# Interface mutations in a minibinder against a Flavobacterium Sel1 repeat protein

The starting design is a three-helix minibinder of 79 residues, set against a mostly helical site on a Sel1 repeat family protein from Flavobacterium. All structures and binding effects here are computed estimates, not measurements.

Target sequence: MKKIICVVSVILFFVSCNKKVEEINTGQKYLKDFNNSKKMEELSNKVLNEGDTIAFLEMSDIYALSSHQKEFLWYALRMATDYEYHGAYYEAYFILHTDYDIEKHEGVNKLANYYLLKAYELGNKDCKASIKERFNQSEIPTSKEYWRTFN

Starting design: SEIIEEAIEALDPDEVDEVREILEPVLSTLRSKARAVIREIKRQGGNASEEASERLDVLANQIKQLIQVITALMAKRAQ

Structure prediction before any mutation:
């Protein structure tokens, strides 16, 4: 117990310090990662062939923070359909909702909400605020009910 | 970084699991905050204020470091 508290505290202290030794802005760091073919191949293999959720999160961040977020939709959909990973459904929702013109394309907006509901049903904790924005808290439909209104 | 690596090496499998269980919610919170900033920037047509850009830089660096720690914990656990 005390050892665990000490280790966590050290980790969080270094993470929170955000040392000013970083001389390249964050976008350039993530773009360097995005252009690192060996690293990206290793991450994509873990995601596509192993369903590695931590690799998925790292890959997601690299795409988002290097200005390539729209391109990550393909990986999100593969991870969601192949592994039923709740984080991948939420990621697909986020990409569709933020990187597509949902006001001009109602079908994209409905698809994004469908993925949001899938993530919610699978226990994703990051979708709480989005669910509150999109749905009446007392009348949250199932993804299947929602899809029927779409078709 | 080397201090963190040595601390991780000293953990037994149960301790690795406990540290991960504490850190994963922290990672989730940081990612949620970063996504909120990304959404804000995109609503402004991609023209990030200096304040929003600085907030995103801090969050992104924290996320990157925490992912590296959790990855190292998973590698230690697999031993």
């Amino acid at each position: 117990m005390k050892k665990i508290i000490c280790v966590v505290s050290v980790i969080l202290f270094f993470v929170s310090c955000n040392k000013k030794v970083e001389e390249i802005n964050t976008g350039q760091k993530y773009l360097k990662d995005f252009n690192n073919s060996k690293k990206m191949e290793e991450l994509s293999n873990k995601v596509l062939n192993e369903g590695d959720t931590i690799a998925f999160l790292e890959m997601s961040d690299i795409y988002a923070l290097s200005s390539h977020q729209k391109e990550f939709l393909w990986y999100a959909l593969r991870m969601a359909t192949d592994y039923e990973y709740h984080g991948a459904y939420y990621e697909a929702y986020f990409i569709l909702h933020t990187d597509y013109d949902i006001e001009k394309h109602e079908g994209v907006n409905k698809l994004a909400n469908y993925y949001l509901l899938k993530a919610y049903e699978l226990g994703n904790k990051d979708c709480k605020a989005s669910i509150k924005e999109r749905f009446n808290q007392s009348e949250i439909p199932t993804s299947k009910e929602y899809w029927r209104t779409f078709n | 970084s080397e201090i963190i690596e040595e601390a991780i090496e000293a953990l037994d499998p149960d301790e690795v699991d406990e540290v991960r269980e504490i850190l994963e919610p922290v990672l989730s919170t940081l990612r949620s905050k970063a996504r909120a900033v990304i959404r804000e920037i995109k609503r402004q047509g991609g023209n990030a204020s200096e304040e929003a850009s600085e907030r995103l830089d801090v969050l992104a660096n924290q996320i990157k470091q925490l992912i590296q720690v959790i990855t190292a914990l998973m590698a230690k656990r697999a031993q």

Nonpolar side chains from all three binder helices gather around the target's hydrophobic N-terminal helix, from Ile4 to Val15. Binder helix 2 also pairs basic residues with target Asp61, Glu91 and Asp99, while helix 3 lies against target Tyr30, Ile54 and Leu65. Each design is compared with the working design, the best one up to that point.

## E18R/R31V

When E18R/R31V is introduced into the starting design, predicted binding declines. Binder Glu18 rests on target Ile4, while binder Arg31 hydrogen-bonds to the backbone of target Leu57 and forms a salt bridge with Asp61. Valine can make neither polar interaction, a plausible cost, although the variant has no reliable pose to confirm it.

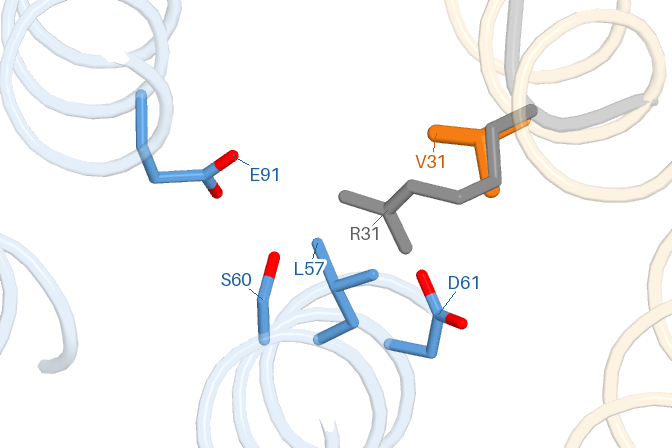
R31V overlaid on the earlier pose, with the old side chain gray, the new one orange, and target Leu57, Ser60, Asp61 and Glu91 blue. In every panel, a dashed line is a polar contact in that particular model; some don't hold up in repeat predictions, and the text doesn't count them.

## E15F/D57V

If E15F/D57V is made, modelled binding goes down. Binder Glu15 lies against target Lys3 and Ile4 and pairs with the lysine's charge, whereas binder Asp57 only grazes target Asn25 and Thr26. The new contacts are uncertain, but phenylalanine cannot keep the salt bridge.

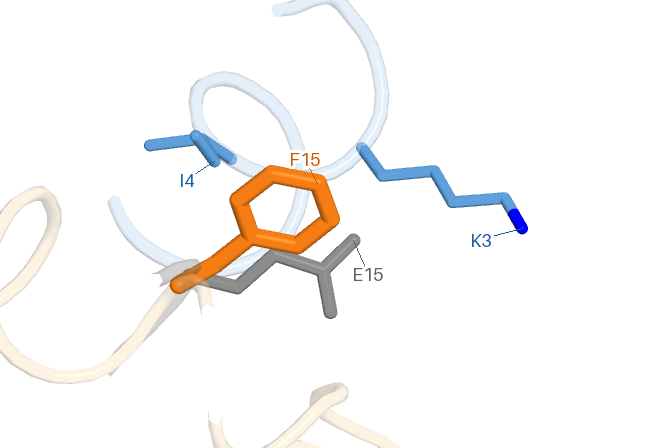
E15F beside target Lys3 and Ile4.

## D57L/L66A

The D57L/L66A variant is a weaker predicted binder than the working design. Both helix 3 residues make only marginal contact beforehand, Leu66 with target Ile11 and Val15. With no dependable pose for the variant, the contacts do not explain the decline.

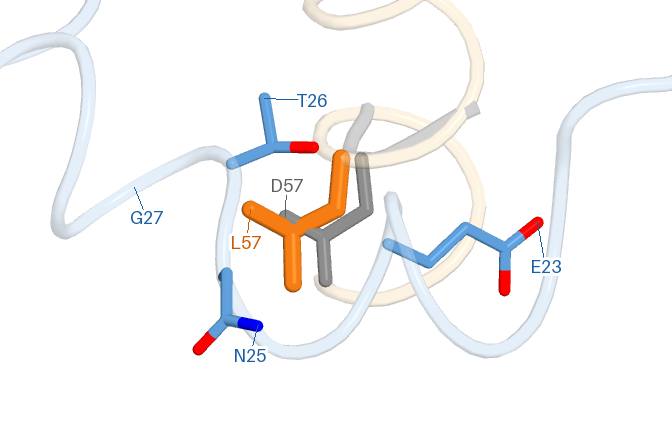
D57L near target Glu23, Asn25, Thr26 and Gly27.

## L11H/Q65M

The modelled grip of the L11H/Q65M variant loosens. Binder Leu11, in the loop after helix 1, covers target Val7, and binder Gln65 meets target Val15. The variant cannot be placed reliably, though polar histidine may suit the hydrophobic helix less well than leucine.

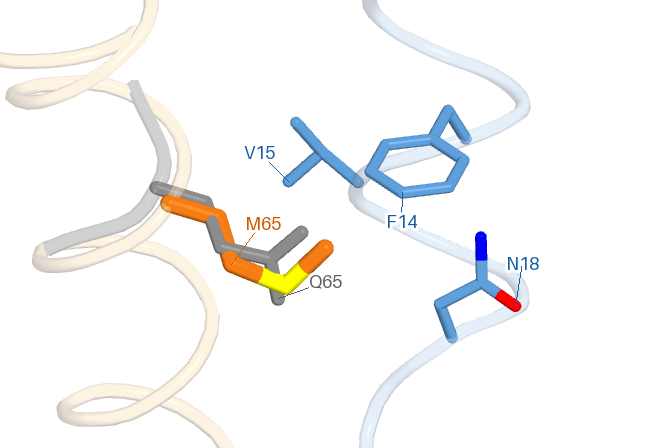
Q65M with target Phe14, Val15 and Asn18.

## A60F/L66H

For A60F/L66H, predicted affinity is greatly diminished. Binder Ala60 sits against target Tyr30 and Leu65, with a backbone hydrogen bond to the tyrosine. A phenyl ring may not fit there, but the pose is unresolved, and the binder's new His66 could also contribute.

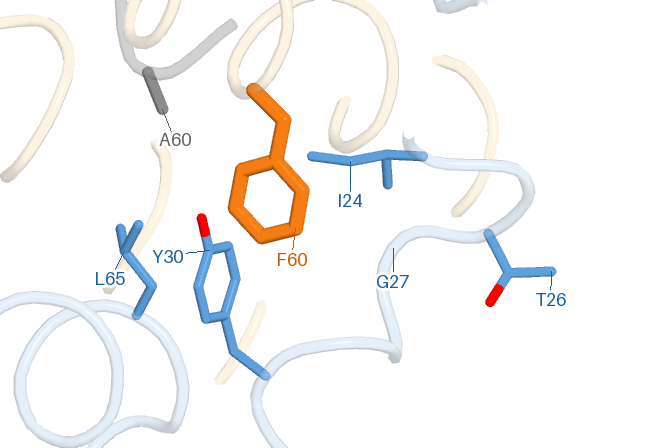
A60F among target Thr26, Tyr30 and Leu65.

## I3A/A60L

When I3A/A60L enters the working design, computed binding declines. The mutations shorten binder Ile3, which leans on target Phe14, and enlarge binder Ala60. No clear pose emerges, so lost packing and crowding both remain possible causes.

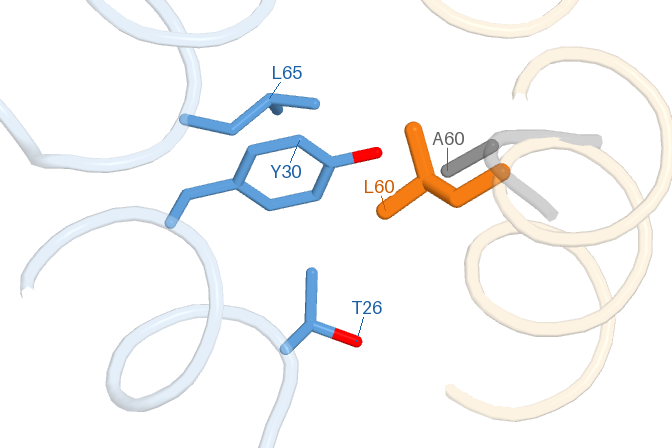
A60L with target Thr26, Tyr30 and Leu65.

## V58T/I67T

If V58T/I67T is made, predicted binding goes up. Binder position 58 has no consistent target contact before or after. Binder Ile67 touches target Leu57 and Glu58, and threonine keeps only the glutamate contact, where a smaller, polar side chain may fit better.

Elsewhere, binder Arg31 gains packing and Arg35 a salt bridge with target Asp61, while binder Ile38 leaves target Phe94. Neither mutation is tested alone, and both pass into the working design.

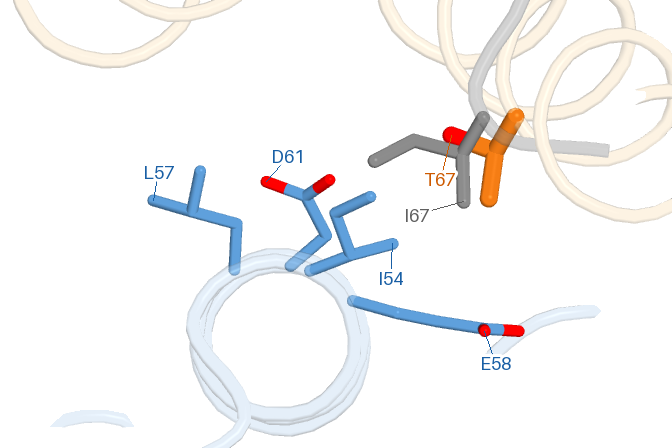
I67T beside target Ile54, Leu57, Glu58 and Asp61.

## E15L/A60I

The E15L/A60I variant is expected to be a far weaker binder than the new working design. Leucine removes the charge that binder Glu15 offers target Lys3, and isoleucine adds branched bulk where binder Ala60 meets target Thr26 and Leu65. Either could matter, and the resulting arrangement is uncertain.

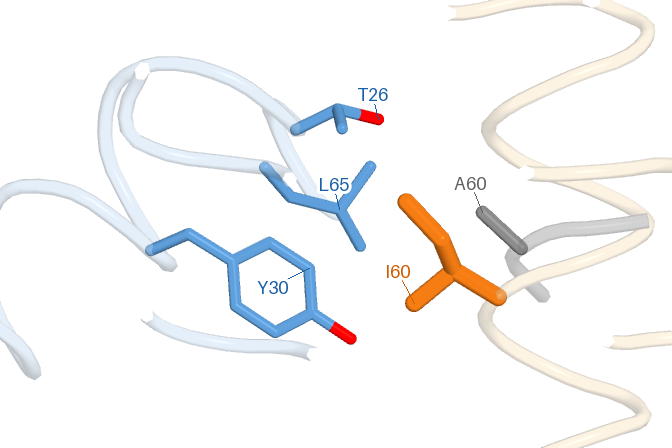
A60I with target Thr26, Tyr30 and Leu65.

## R20L/N61H

The predicted grip of the R20L/N61H variant loosens sharply. Binder Arg20 only brushes target Ile54, as binder Asn61 does target Asn18, Lys19 and Thr26. These faint contacts do not account for so large a loss, and the variant has no trustworthy pose.

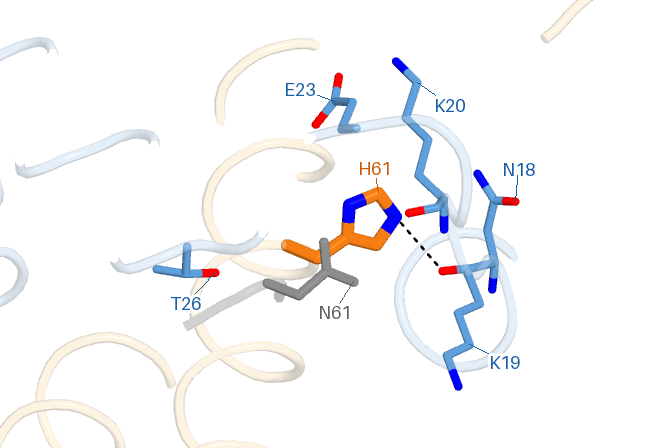
N61H near target Asn18, Lys19 and Thr26.

## Q62D/Q65R

For Q62D/Q65R, computed affinity is diminished. Both binder positions stay on target Val15, and Arg65 adds packing and a hydrogen bond to the backbone at target Phe14. Binder Ile4 and Leu66 also gain contact with target Val10 and Val15, respectively. The added contacts do not explain the result; one possibility is the cost of stripping water from charges beside a hydrophobic helix.

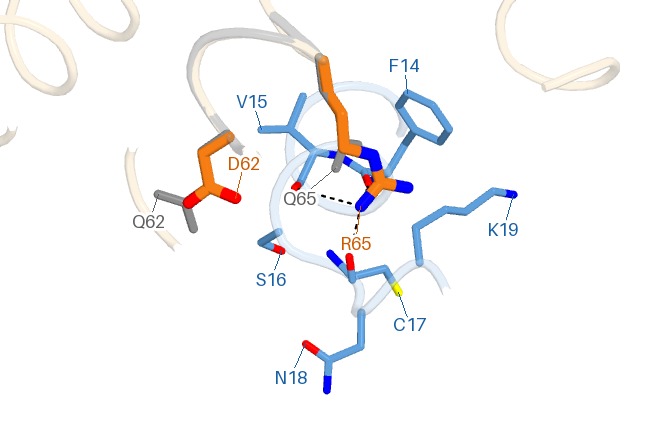
Q62D and Q65R along target Phe14 to Lys19.

## R35M/I38N

When R35M/I38N is introduced, predicted binding declines steeply. Binder Arg35 hydrogen-bonds to target Ser60, pairs with Asp61 and lies against Phe94, while binder Ile38 skims target Ala64, Leu65 and Gln69. Methionine lacks arginine's charge and hydrogen-bond donors, a likely penalty, but the pose is unsettled and I38N may share responsibility.

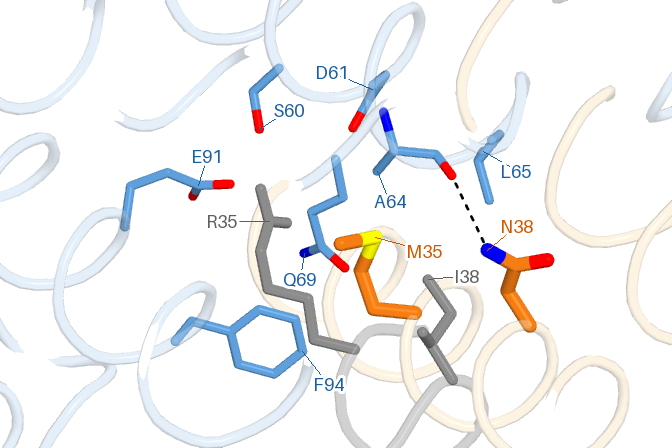
R35M and I38N with target Ser60, Asp61, Ala64, Glu91 and Phe94.

## L11V/K64Y

If L11V/K64Y is made, modelled binding goes up. Binder Val11 preserves the contact with target Val7. Binder Tyr64, like the lysine, lies against target Lys29 and Tyr30 and keeps a backbone hydrogen bond to the latter. It gives up a salt bridge with target Asp33 but removes a like charge near target Lys39, so a neutral ring may suit this lysine-flanked patch.

Binder Ala7 also shifts from target Val7 to Ile11, which binder Ile4 releases, and binder Asp12 gains a salt bridge with target Lys3. The pair is carried forward, with the separate contributions unknown.

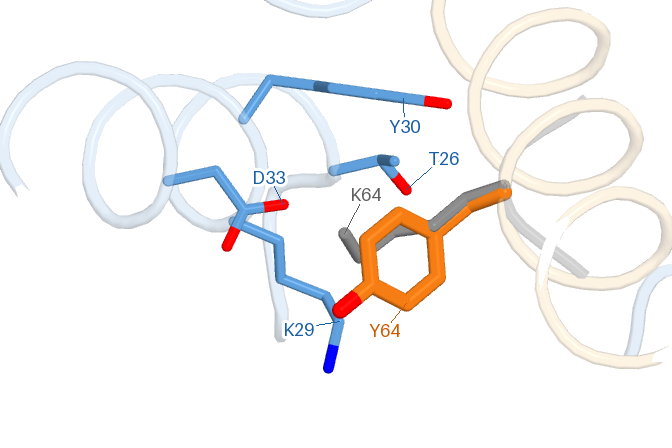
K64Y among target Thr26, Lys29, Tyr30 and Asp33.

## D12E/T71L

The D12E/T71L variant is a stronger predicted binder than the working design. Binder Glu12 loses the aspartate's salt bridge and scarcely reaches target Lys3. Binder Leu71 lightly touches target Ile54 and Glu58, where threonine had no stable contact.

These local changes do not readily explain the gain. Adjustments elsewhere may help: binder Leu23 reaches target Val8 and binder Arg35 regains its salt bridge with target Glu91, although binder Thr67 leaves target Glu58. Both mutations join the working design.

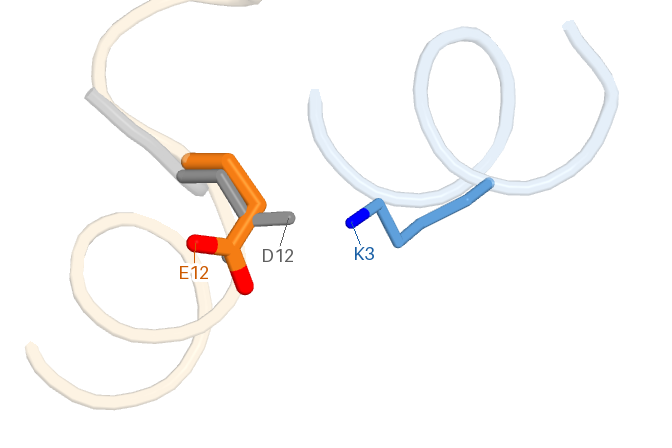
D12E beside target Lys3.

## I4V/A60L

The computed grip of the I4V/A60L variant loosens greatly. Valine trims binder Ile4, which contacts target Phe14, and leucine again enlarges binder Ala60 beside target Thr26 and Leu65. Every design with a larger residue 60 fares worse and lacks a reliable pose. This suggests limited room, although each also carries a second mutation.

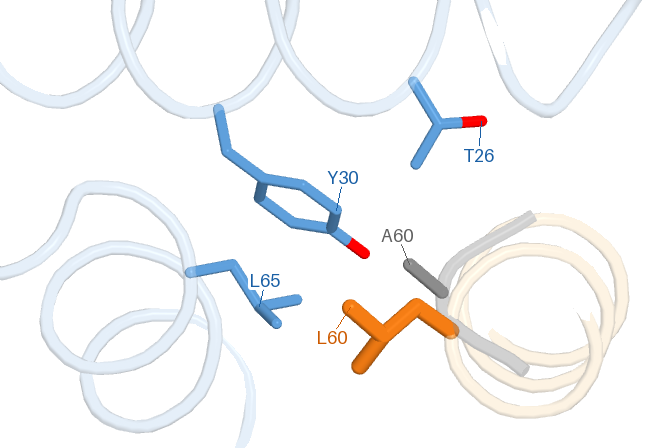
A60L next to target Thr26, Tyr30 and Leu65.

## I3T/S32N

For I3T/S32N, predicted affinity is roughly retained. Binder Thr3 still rests on target Phe14, and binder Asn32 keeps serine's hydrogen bond to target Asp126 while adding packing against it. The preserved contacts are consistent with the similar result, and the working design stays unchanged.

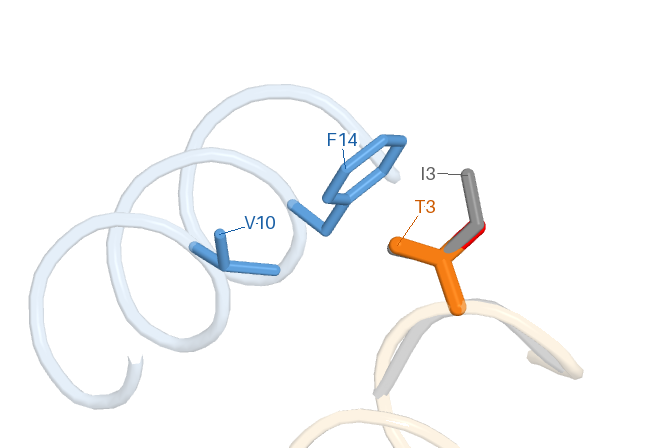
I3T with target Val10 and Phe14.

## K42Y/Q62R

When K42Y/Q62R is introduced, modelled binding declines. Binder Tyr42 stays against target Thr98 and Asp99 but loses lysine's salt bridge to the aspartate. Binder Arg62 keeps target Val15 and adds packing on Ser16 and a hydrogen bond to its backbone. Binder Arg39 gains a hydrogen bond to target His97, while binder Asn61 and Leu66 part from target Thr26 and Leu12. The lost charge pair and packing may outweigh the additions.

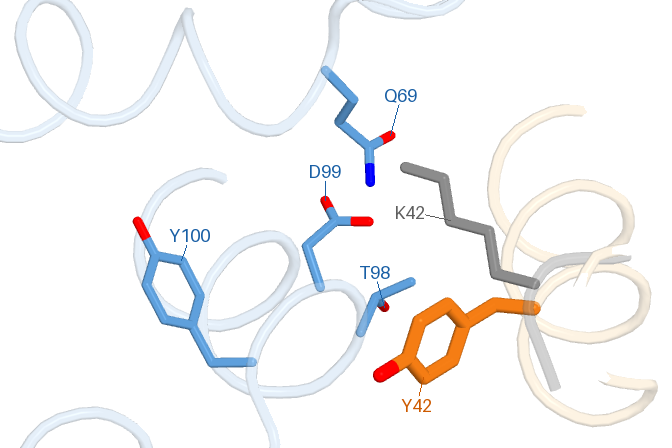
K42Y near target Gln69, Thr98, Asp99 and Tyr100.

## The final design

The best design carries L11V/D12E/V58T/K64Y/I67T/T71L. It is predicted to bind far better than the start, with a confidently modelled interface.

Final sequence: SEIIEEAIEAVEPDEVDEVREILEPVLSTLRSKARAVIREIKRQGGNASEEASERLDTLANQIYQLTQVILALMAKRAQ

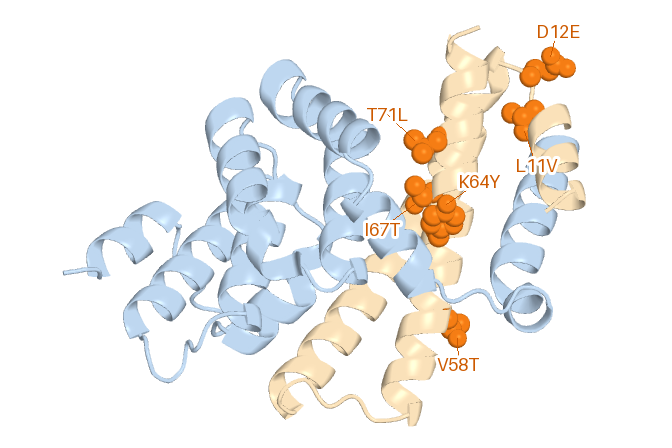
The final complex, with the target pale blue, the binder pale orange and side chains that differ from the start as orange spheres.

## What the target wants from a binder

The predictions favor nonpolar cover for the target's N-terminal helix, supplied by binder Ile4, Ala7, Val11, Val19, Ile22, Leu23, Val26, Leu66 and Val69. They also favor complementary charges: binder Glu15 for target Lys3, and binder Arg31, Arg35 and Lys42 for target Asp61, Glu91 and Asp99. Small polar residues at binder positions 28 and 32 hydrogen-bond to target Asp126.

On binder helix 3, the preferred combination is a small Ala60, a neutral aromatic Tyr64, threonines at 58 and 67, and Leu71. The predictions argue against bulk at binder position 60, new charges at 62 and 65, and loss of charge at 15, 31, 35 or 42. Because every mutation is tested in a pair, each single-position preference remains an inference.